The target is a bacterial ArsR family transcriptional regulator.

Target sequence: MAIIQQVEQPIDIPSTKAYAHLFHTLGDPTRLAIVQHLASGEHRVRDLRQHMGLAQSTVSKHVSYLVECGLLTARIEGRSTWYSLADPALLRTLISATEKVLEATGKPARLGPHLHKSGVLPSTSESSAAATHLGGK

Starting minibinder sequence: NPEDEADKKEAEALMDRLEDLNDAAEDNPGSAEEERLDREFQKVFARFAKIMLDLFERGEISEKEFKWQIKFFQPKLRQ

Computed backbone of the complex, before any changes:
Amino acid sequence: MAIIQQVEQPIDIPSTKAYAHLFHTLGDPTRLAIVQHLASGEHRVRDLRQHMGLAQSTVSKHVSYLVECGLLTARIEGRSTWYSLADPALLRTLISATEKVLEATGKPARLGPHLHKSGVLPSTSESSAAATHLGGK
Amino acid sequence: NPEDEADKKEAEALMDRLEDLNDAAEDNPGSAEEERLDREFQKVFARFAKIMLDLFERGEISEKEFKWQIKFFQPKLRQ
Repeated sequence: MAIIQQVEQPIDIPSTKAYAHLFHTLGDPTRLAIVQHLASGEHRVRDLRQHMGLAQSTVSKHVSYLVECGLLTARIEGRSTWYSLADPALLRTLISATEKVLEATGKPARLGPHLHKSGVLPSTSESSAAATHLGGK
Repeated sequence: NPEDEADKKEAEALMDRLEDLNDAAEDNPGSAEEERLDREFQKVFARFAKIMLDLFERGEISEKEFKWQIKFFQPKLRQ
């Protein structure tokens, strides 16, 4: 029977940077709103900006960050580009874990039900729904 | 840097213009208006691409960012 010696492992810097990049990308309210809209299906930039009341260049820039980090995928059809969540189930898992952390730290908050329970986001009234999902406190 | 800020602001304005032209073309398929909008789109895109190339050559945007922006608008060019 071998006894495994406990050795303090060095921090894996490349892995730490990868986590930081992902959280930084999601750490923007506009990008989280885009993700919530896309939980109900694919959208063009024109559809997203209509929902959000933002300039197209602003939405396009945020979408580009989300695509580049692998959270969104693009489907090209003629002159149109349709964006969707690359893996909705995996993203819902991440959001659910984040919700539990927020609750445990005394700052409960929920994103729309589409990311937590497969429901359809309230398309044009999403902000009030997010506020009402804060549990406890 | 004021020159880089001005170029970035112009590029953003041209992006909004390009999207508006594409949206209008989407709403007018197979028409003379679509052809006119596509010609205007190509003119605006050439200016946009020039500014983006200049920013890239000055090191103000990465090669990845430059390629992504050009690729984003390529499907919208009438082929």

All structures and all effects on binding described here come from computation, not from measurement.

The first variant carries W68F, in helix 3 of the binder, and is predicted to be neutral. The tryptophan only grazes target V67, whereas the smaller phenylalanine ring rests against target S64 and V67. Elsewhere, binder N22 gains a hydrogen bond to target R79. These added contacts bring no clear advantage, and the starting design remains the parent, the design on which further changes are made.

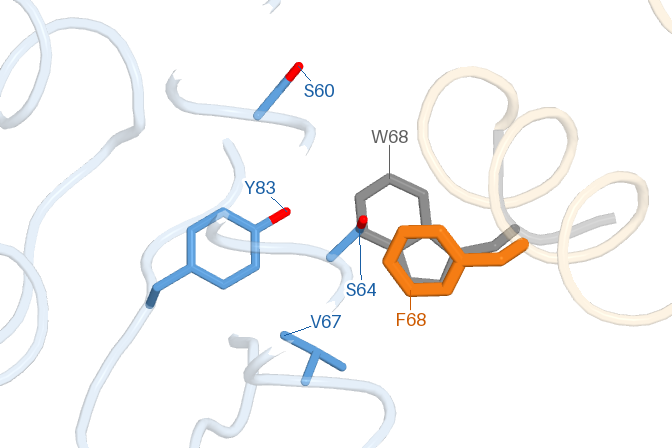
W68F is shown with the old side chain in gray, the new one in orange, and target S60, S64, V67 and Y83 in blue. Each close-up shows one of several predicted models, with close polar atoms joined by dashes; the text follows the consensus of the predictions, so the two can differ.

Combining W68F with E19N in helix 1 and with F72D and P75V in helix 3 is predicted to be beneficial. F68 again lies against target S64 and V67, and N19 keeps the glutamate's contact with target Q56. V75 reaches target I76, a nonpolar pairing where the proline had no steady partner. D72 gives up the phenylalanine's packing against target S60 and Y83 and only brushes T81 and Y83.

Around these changes, binder N22 and Q69 gain hydrogen bonds to target R79 and S60, respectively, and binder K76 settles against R79. Binder E12 and D20 lose their salt bridges to target K61 and R49. Replacing a helical proline may steady helix 3, but no single change can be given the credit. All four pass into the new parent.

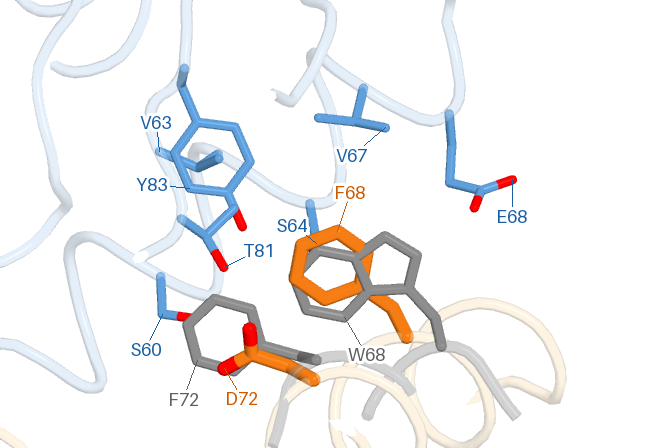
W68F and F72D are shown among target residues including S60, S64, V67, T81 and Y83.

K64V, also in helix 3, is predicted to be helpful. In the parent the lysine lies against target E68, while the valine touches both E68 and Y65. Binder E65 also comes to rest on target K61, and binder F68 extends its contact to target Y83. A compact nonpolar side chain plausibly suits the ring of Y65 and lets the helix sit more snugly. V64 is carried forward.

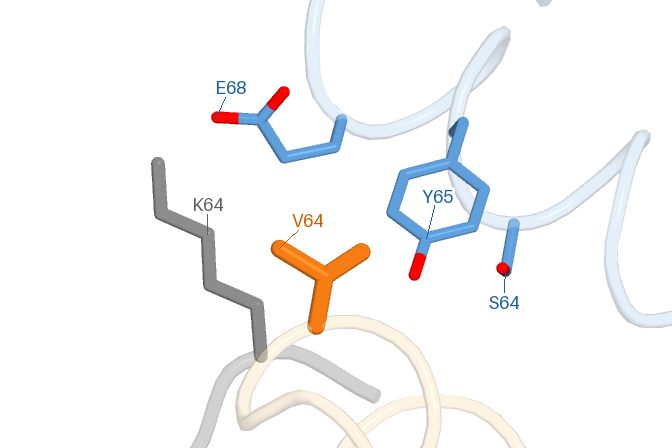
K64V appears beside target S64, Y65 and E68.

Exchanging one basic residue for another in helix 3, K76R, is predicted to be strongly deleterious. The lysine lies along target R79, but the arginine hardly meets it. A bulkier charged group may be harder to accommodate beside the target's own arginine, although so small a difference in contact does not fully explain so large an effect. The parent keeps K76.

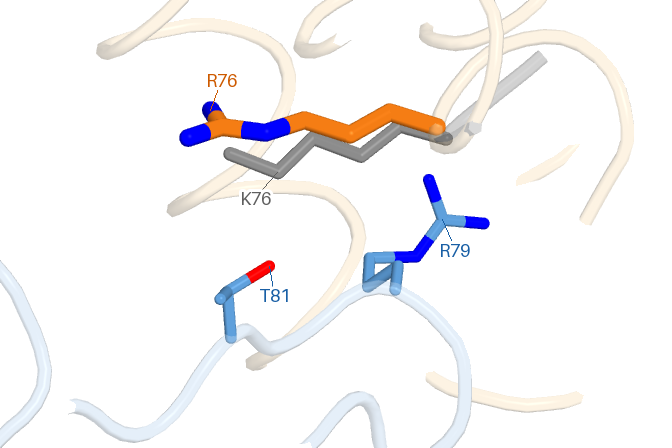
K76R is shown with target R79 and T81.

The variant F68A is predicted to be very harmful. Phenylalanine spans target S64, V67 and Y83, and alanine holds on to none of them. Neighboring contacts go too: binder E65 leaves target K61, and binder Q69 loses its hydrogen bond to target S60. The ring therefore seems to seat this stretch of helix 3, a job for which a methyl group is too small. F68 stays.

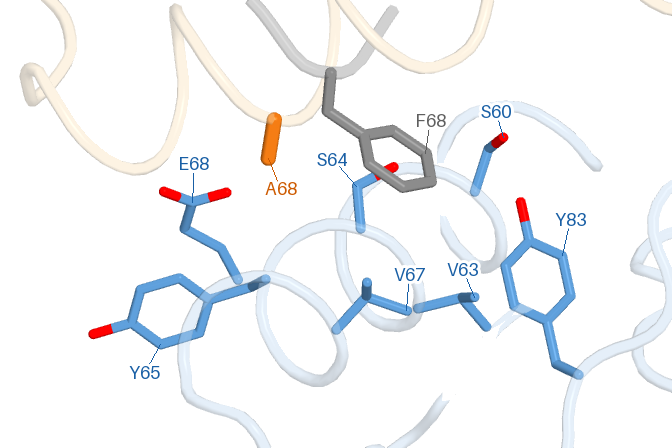
F68A is shown among target residues including V63, S64, V67 and Y83.

In helix 1, E12D is predicted to be beneficial. The parent's glutamate makes only glancing contact with target S57. Aspartate sits against S57 and forms a salt bridge with target K61, recovering a pairing that this position had in the starting design. Since the charge is unchanged, the likely explanation is that a side chain shorter by one methylene places its carboxylate better. This variant becomes the parent.

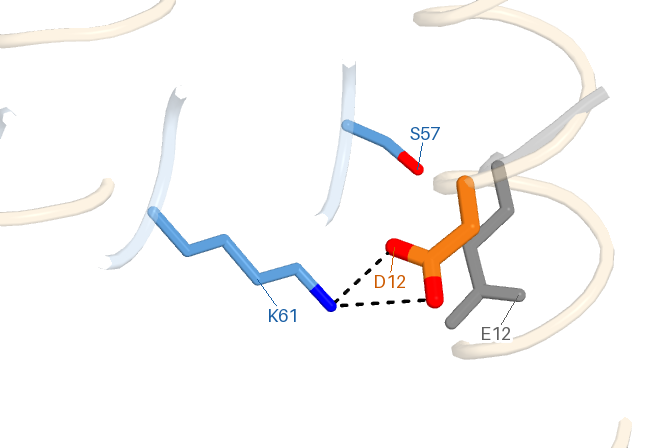
E12D appears with target S57 and K61.

Together, D16L in helix 1 and F56L in helix 2 are predicted to be severely deleterious. In the parent, D16 hydrogen-bonds to both the backbone and the side chain of target S57, while binder F56 has no lasting contact with the target. The variant cannot be placed on the target with confidence, so its contacts are unknown. A leucine side chain cannot make the aspartate's hydrogen bonds, but F56L might also disturb the binder's own fold. Neither change is kept.

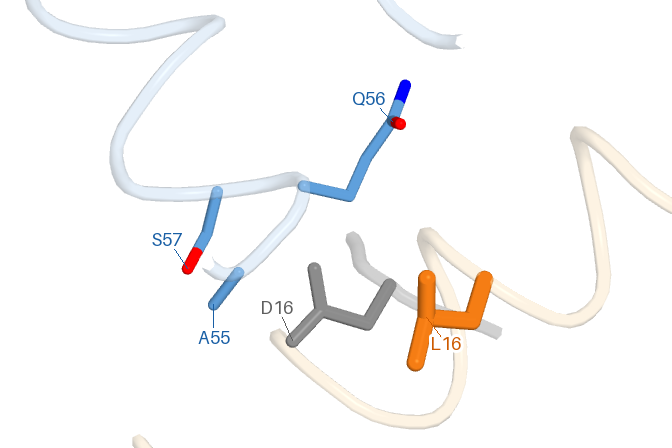
D16L is shown near target A55, Q56 and S57.

E26S, farther along helix 1, is predicted to be highly harmful. The glutamate forms salt bridges with target R44 and R46, lies against R79 and hydrogen-bonds to S80. Serine retains only a faint contact with R79. Binder N22 and D23 also lose hydrogen bonds to target R79 and Q56, although binder E34 gains packing against R79. A short, uncharged side chain apparently cannot serve this cluster of arginines, and the parent is unchanged.

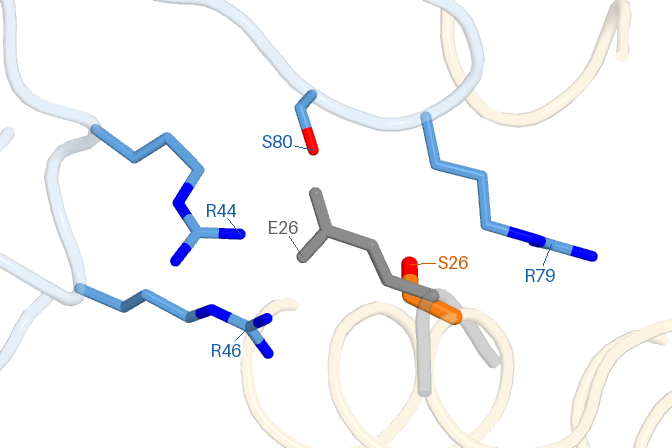
E26S is drawn with target R44, R46, R79 and S80.

A variant pairing E34K in helix 2 with Q69W in helix 3 is predicted to be strongly deleterious. E34K replaces a salt bridge to target R79 with a positive charge close to that arginine. Q69W trades a hydrogen bond to target S60 for packing against S60 and S64. Binder A25 loses touch with R79, while binder E65 gains contact with target Y65. Charge repulsion is a plausible cause, though the bulky tryptophan may share the blame. Both changes are dropped.

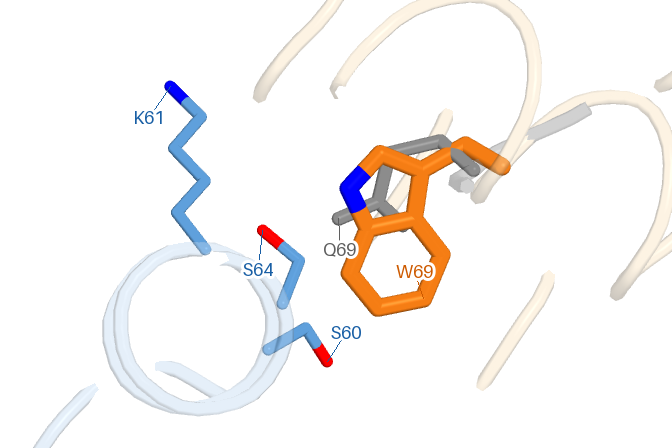
Q69W appears beside target S60, K61 and S64.

Making M15H in helix 1 along with D38F in helix 2 is predicted to be very harmful. Histidine rests on target S57 as methionine does, but the phenylalanine merely skims target R79, with which the aspartate forms a salt bridge. Binder N22 loses a hydrogen bond and its packing with R79, and binder E26 no longer lies against it. These losses point to a disrupted network around the arginine, without clearing M15H. The parent retains M15 and D38.

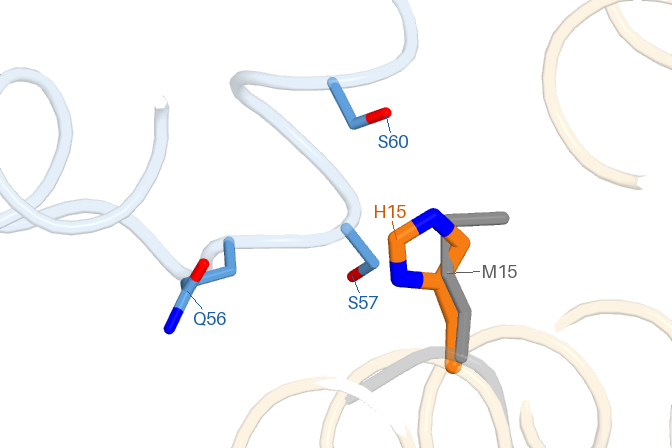
M15H is shown with target Q56, S57 and S60.

E65Q in helix 3, combined with Q79E at the binder's C terminus, is predicted to be harmless. Q65 preserves the contact with target K61 and adds a hydrogen bond to target S64. The terminal residue, however, gives up its packing against target G78 and R79. Binder V75 also parts from target I76, and binder R78 brings a positive charge near target R79. The gain and the losses may offset each other, and the variant is not adopted.

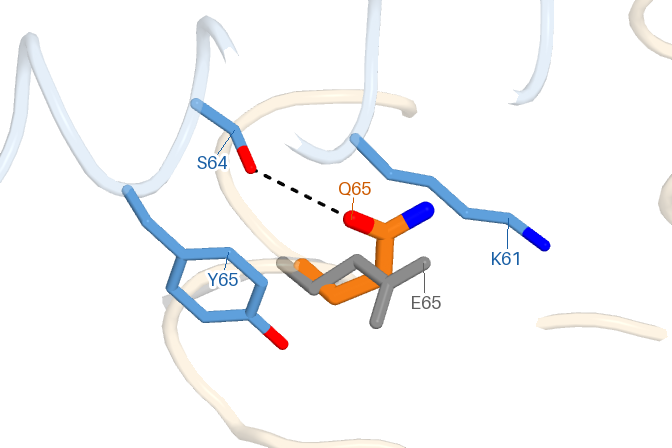
E65Q is drawn with target K61, S64 and Y65.

The helix 1 change A11V is predicted to be neutral. Neither alanine nor valine makes sustained contact with the target, so the extra bulk presumably has nothing there to engage or obstruct. The parent keeps A11.

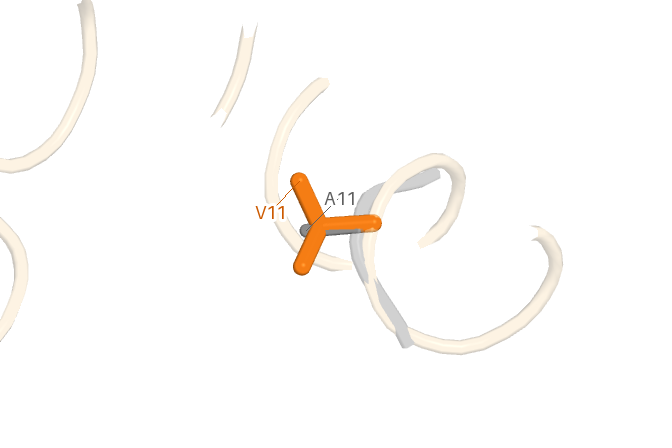
A11V is shown with no target residue near enough to draw.

N19K in helix 1 and Q69L in helix 3 are jointly predicted to be highly deleterious. Lysine keeps the asparagine's contact with target Q56 and adds a hydrogen bond to target S60, while leucine loses the glutamine's bond to S60 and scarcely reaches it. Binder D20 and K76 gain hydrogen bonds to target Q56 and T81. The contacts do not explain the large setback. Another positive charge facing a basic surface may be costly, but the two changes are not separated here, and both are discarded.

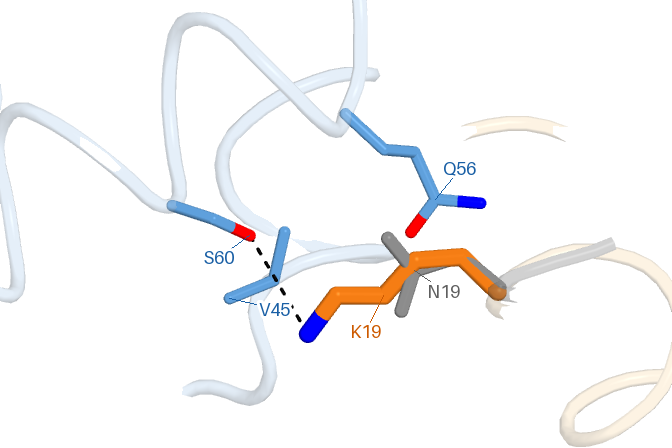
N19K appears with target V45, Q56 and S60.

On its own, Q69M is predicted to be harmless. Methionine replaces the hydrogen bond to target S60 with packing against S60 and K61, and binder E65 picks up contact with target Y65. That hydrogen bond thus appears dispensable when a flexible side chain supplies packing instead, which cautions against blaming its loss alone for the variants containing W69 or L69. With no clear gain, Q69 remains.

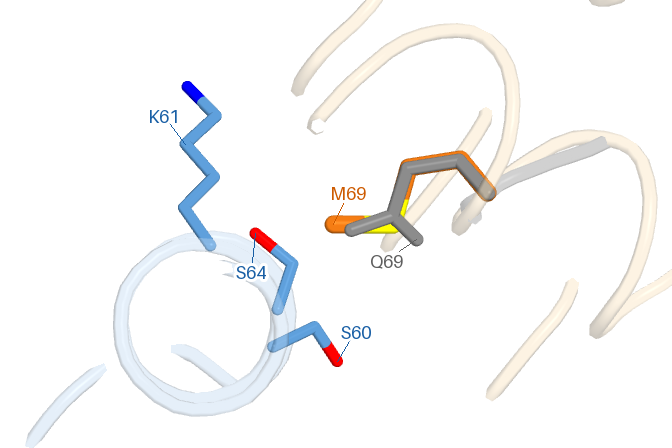
Q69M is shown beside target S60, K61 and S64.

Placing an aromatic residue in helix 1 through E26Y is predicted to be severely harmful. Tyrosine still lies against target R79, but the salt bridges to R44 and R46 and the hydrogen bond to S80 disappear. Binder A25 also loses its contact with R79. Since a small and a large uncharged residue both fare badly here, the carboxylate is probably what matters. E26 is retained.

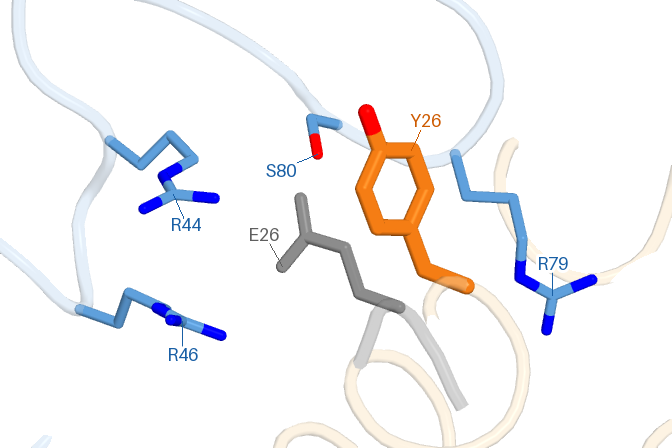
E26Y is drawn with target R44, R46, R79 and S80.

The charge reversal D23R, in helix 1, is predicted to be strongly deleterious. Aspartate nestles against target R46 in a salt bridge and hydrogen-bonds to target Q56, whereas arginine confronts R46 with a like charge. Farther along the helix, binder D16 exchanges its hydrogen bonds to target S57 for a salt bridge with target R49. Binder D12 swaps its salt bridge to target K61 for a hydrogen bond to S57, and binder M15 gains contact with Q56. The pattern suggests that repulsion shifts the helix across the surface. The parent keeps D23.

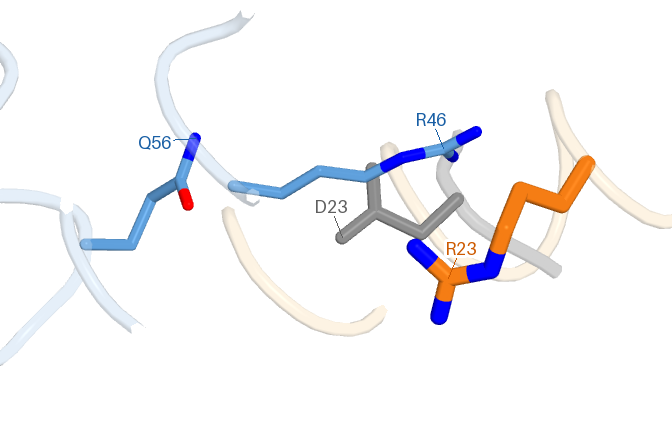
D23R appears with target R46 and Q56.

I61V, in the loop before helix 3, and F73M, within that helix, are together predicted to be helpful. Neither position has a steady partner on the target before or after, so direct contacts do not account for the gain. An adjustment of the binder's internal packing is possible, and either change or both could be responsible. Both are kept.

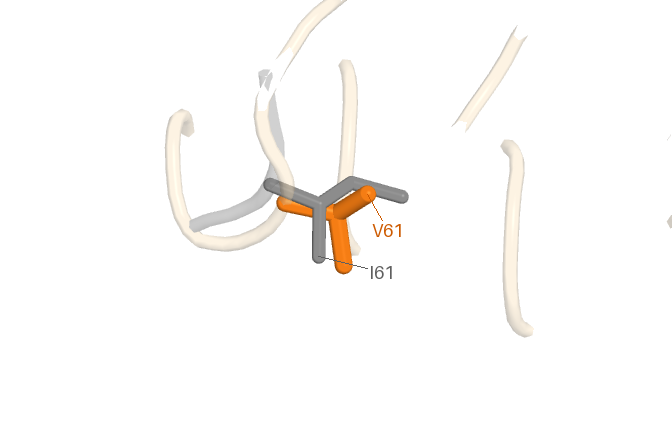
I61V is shown without target residues, as none lies close enough to draw.

This variant is the best design overall and is predicted to bind far better than the starting design, with a confidently modelled interface. It carries E12D, E19N, I61V, K64V, W68F, F72D, F73M and P75V.

Final sequence: NPEDEADKKEADALMDRLNDLNDAAEDNPGSAEEERLDREFQKVFARFAKIMLDLFERGEVSEVEFKFQIKDMQVKLRQ

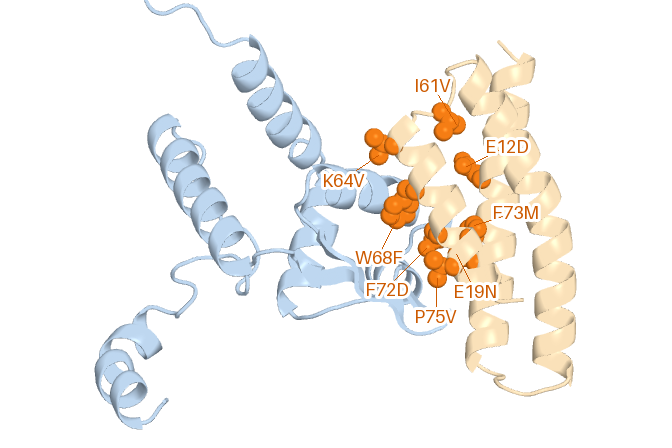
The final complex is shown with the target in pale blue, the binder in pale orange, and side chains that differ from the start as orange spheres.

Against this target, the predictions favor a binder that offers an acidic face to the arginines. Binder E26 pairs with target R44 and R46, binder D23 and D27 with R46, and binder E34 and D38 with target R79, which binder N22 and A25 also touch. Single changes support E26 and D23 directly, while the case for E34 and D38 rests on paired changes. Earlier in helix 1, aspartate is preferred to glutamate at position 12, opposite target K61, and D16 supplies hydrogen bonds to target S57.

On helix 3, the predictions favor well-fitted nonpolar side chains: an aromatic ring at position 68, where phenylalanine covers target V63, S64, V67 and Y83, and a compact valine at position 64 against target Y65 and E68. V75 adds contact with target I76, though its own contribution is not isolated. Position 69 accepts glutamine or methionine, and position 76 strongly prefers lysine to arginine. Positions away from the interface can matter as well. The changes to avoid, according to the predictions, are removing or reversing the negative charges that face the target's arginines and cutting away the ring at position 68.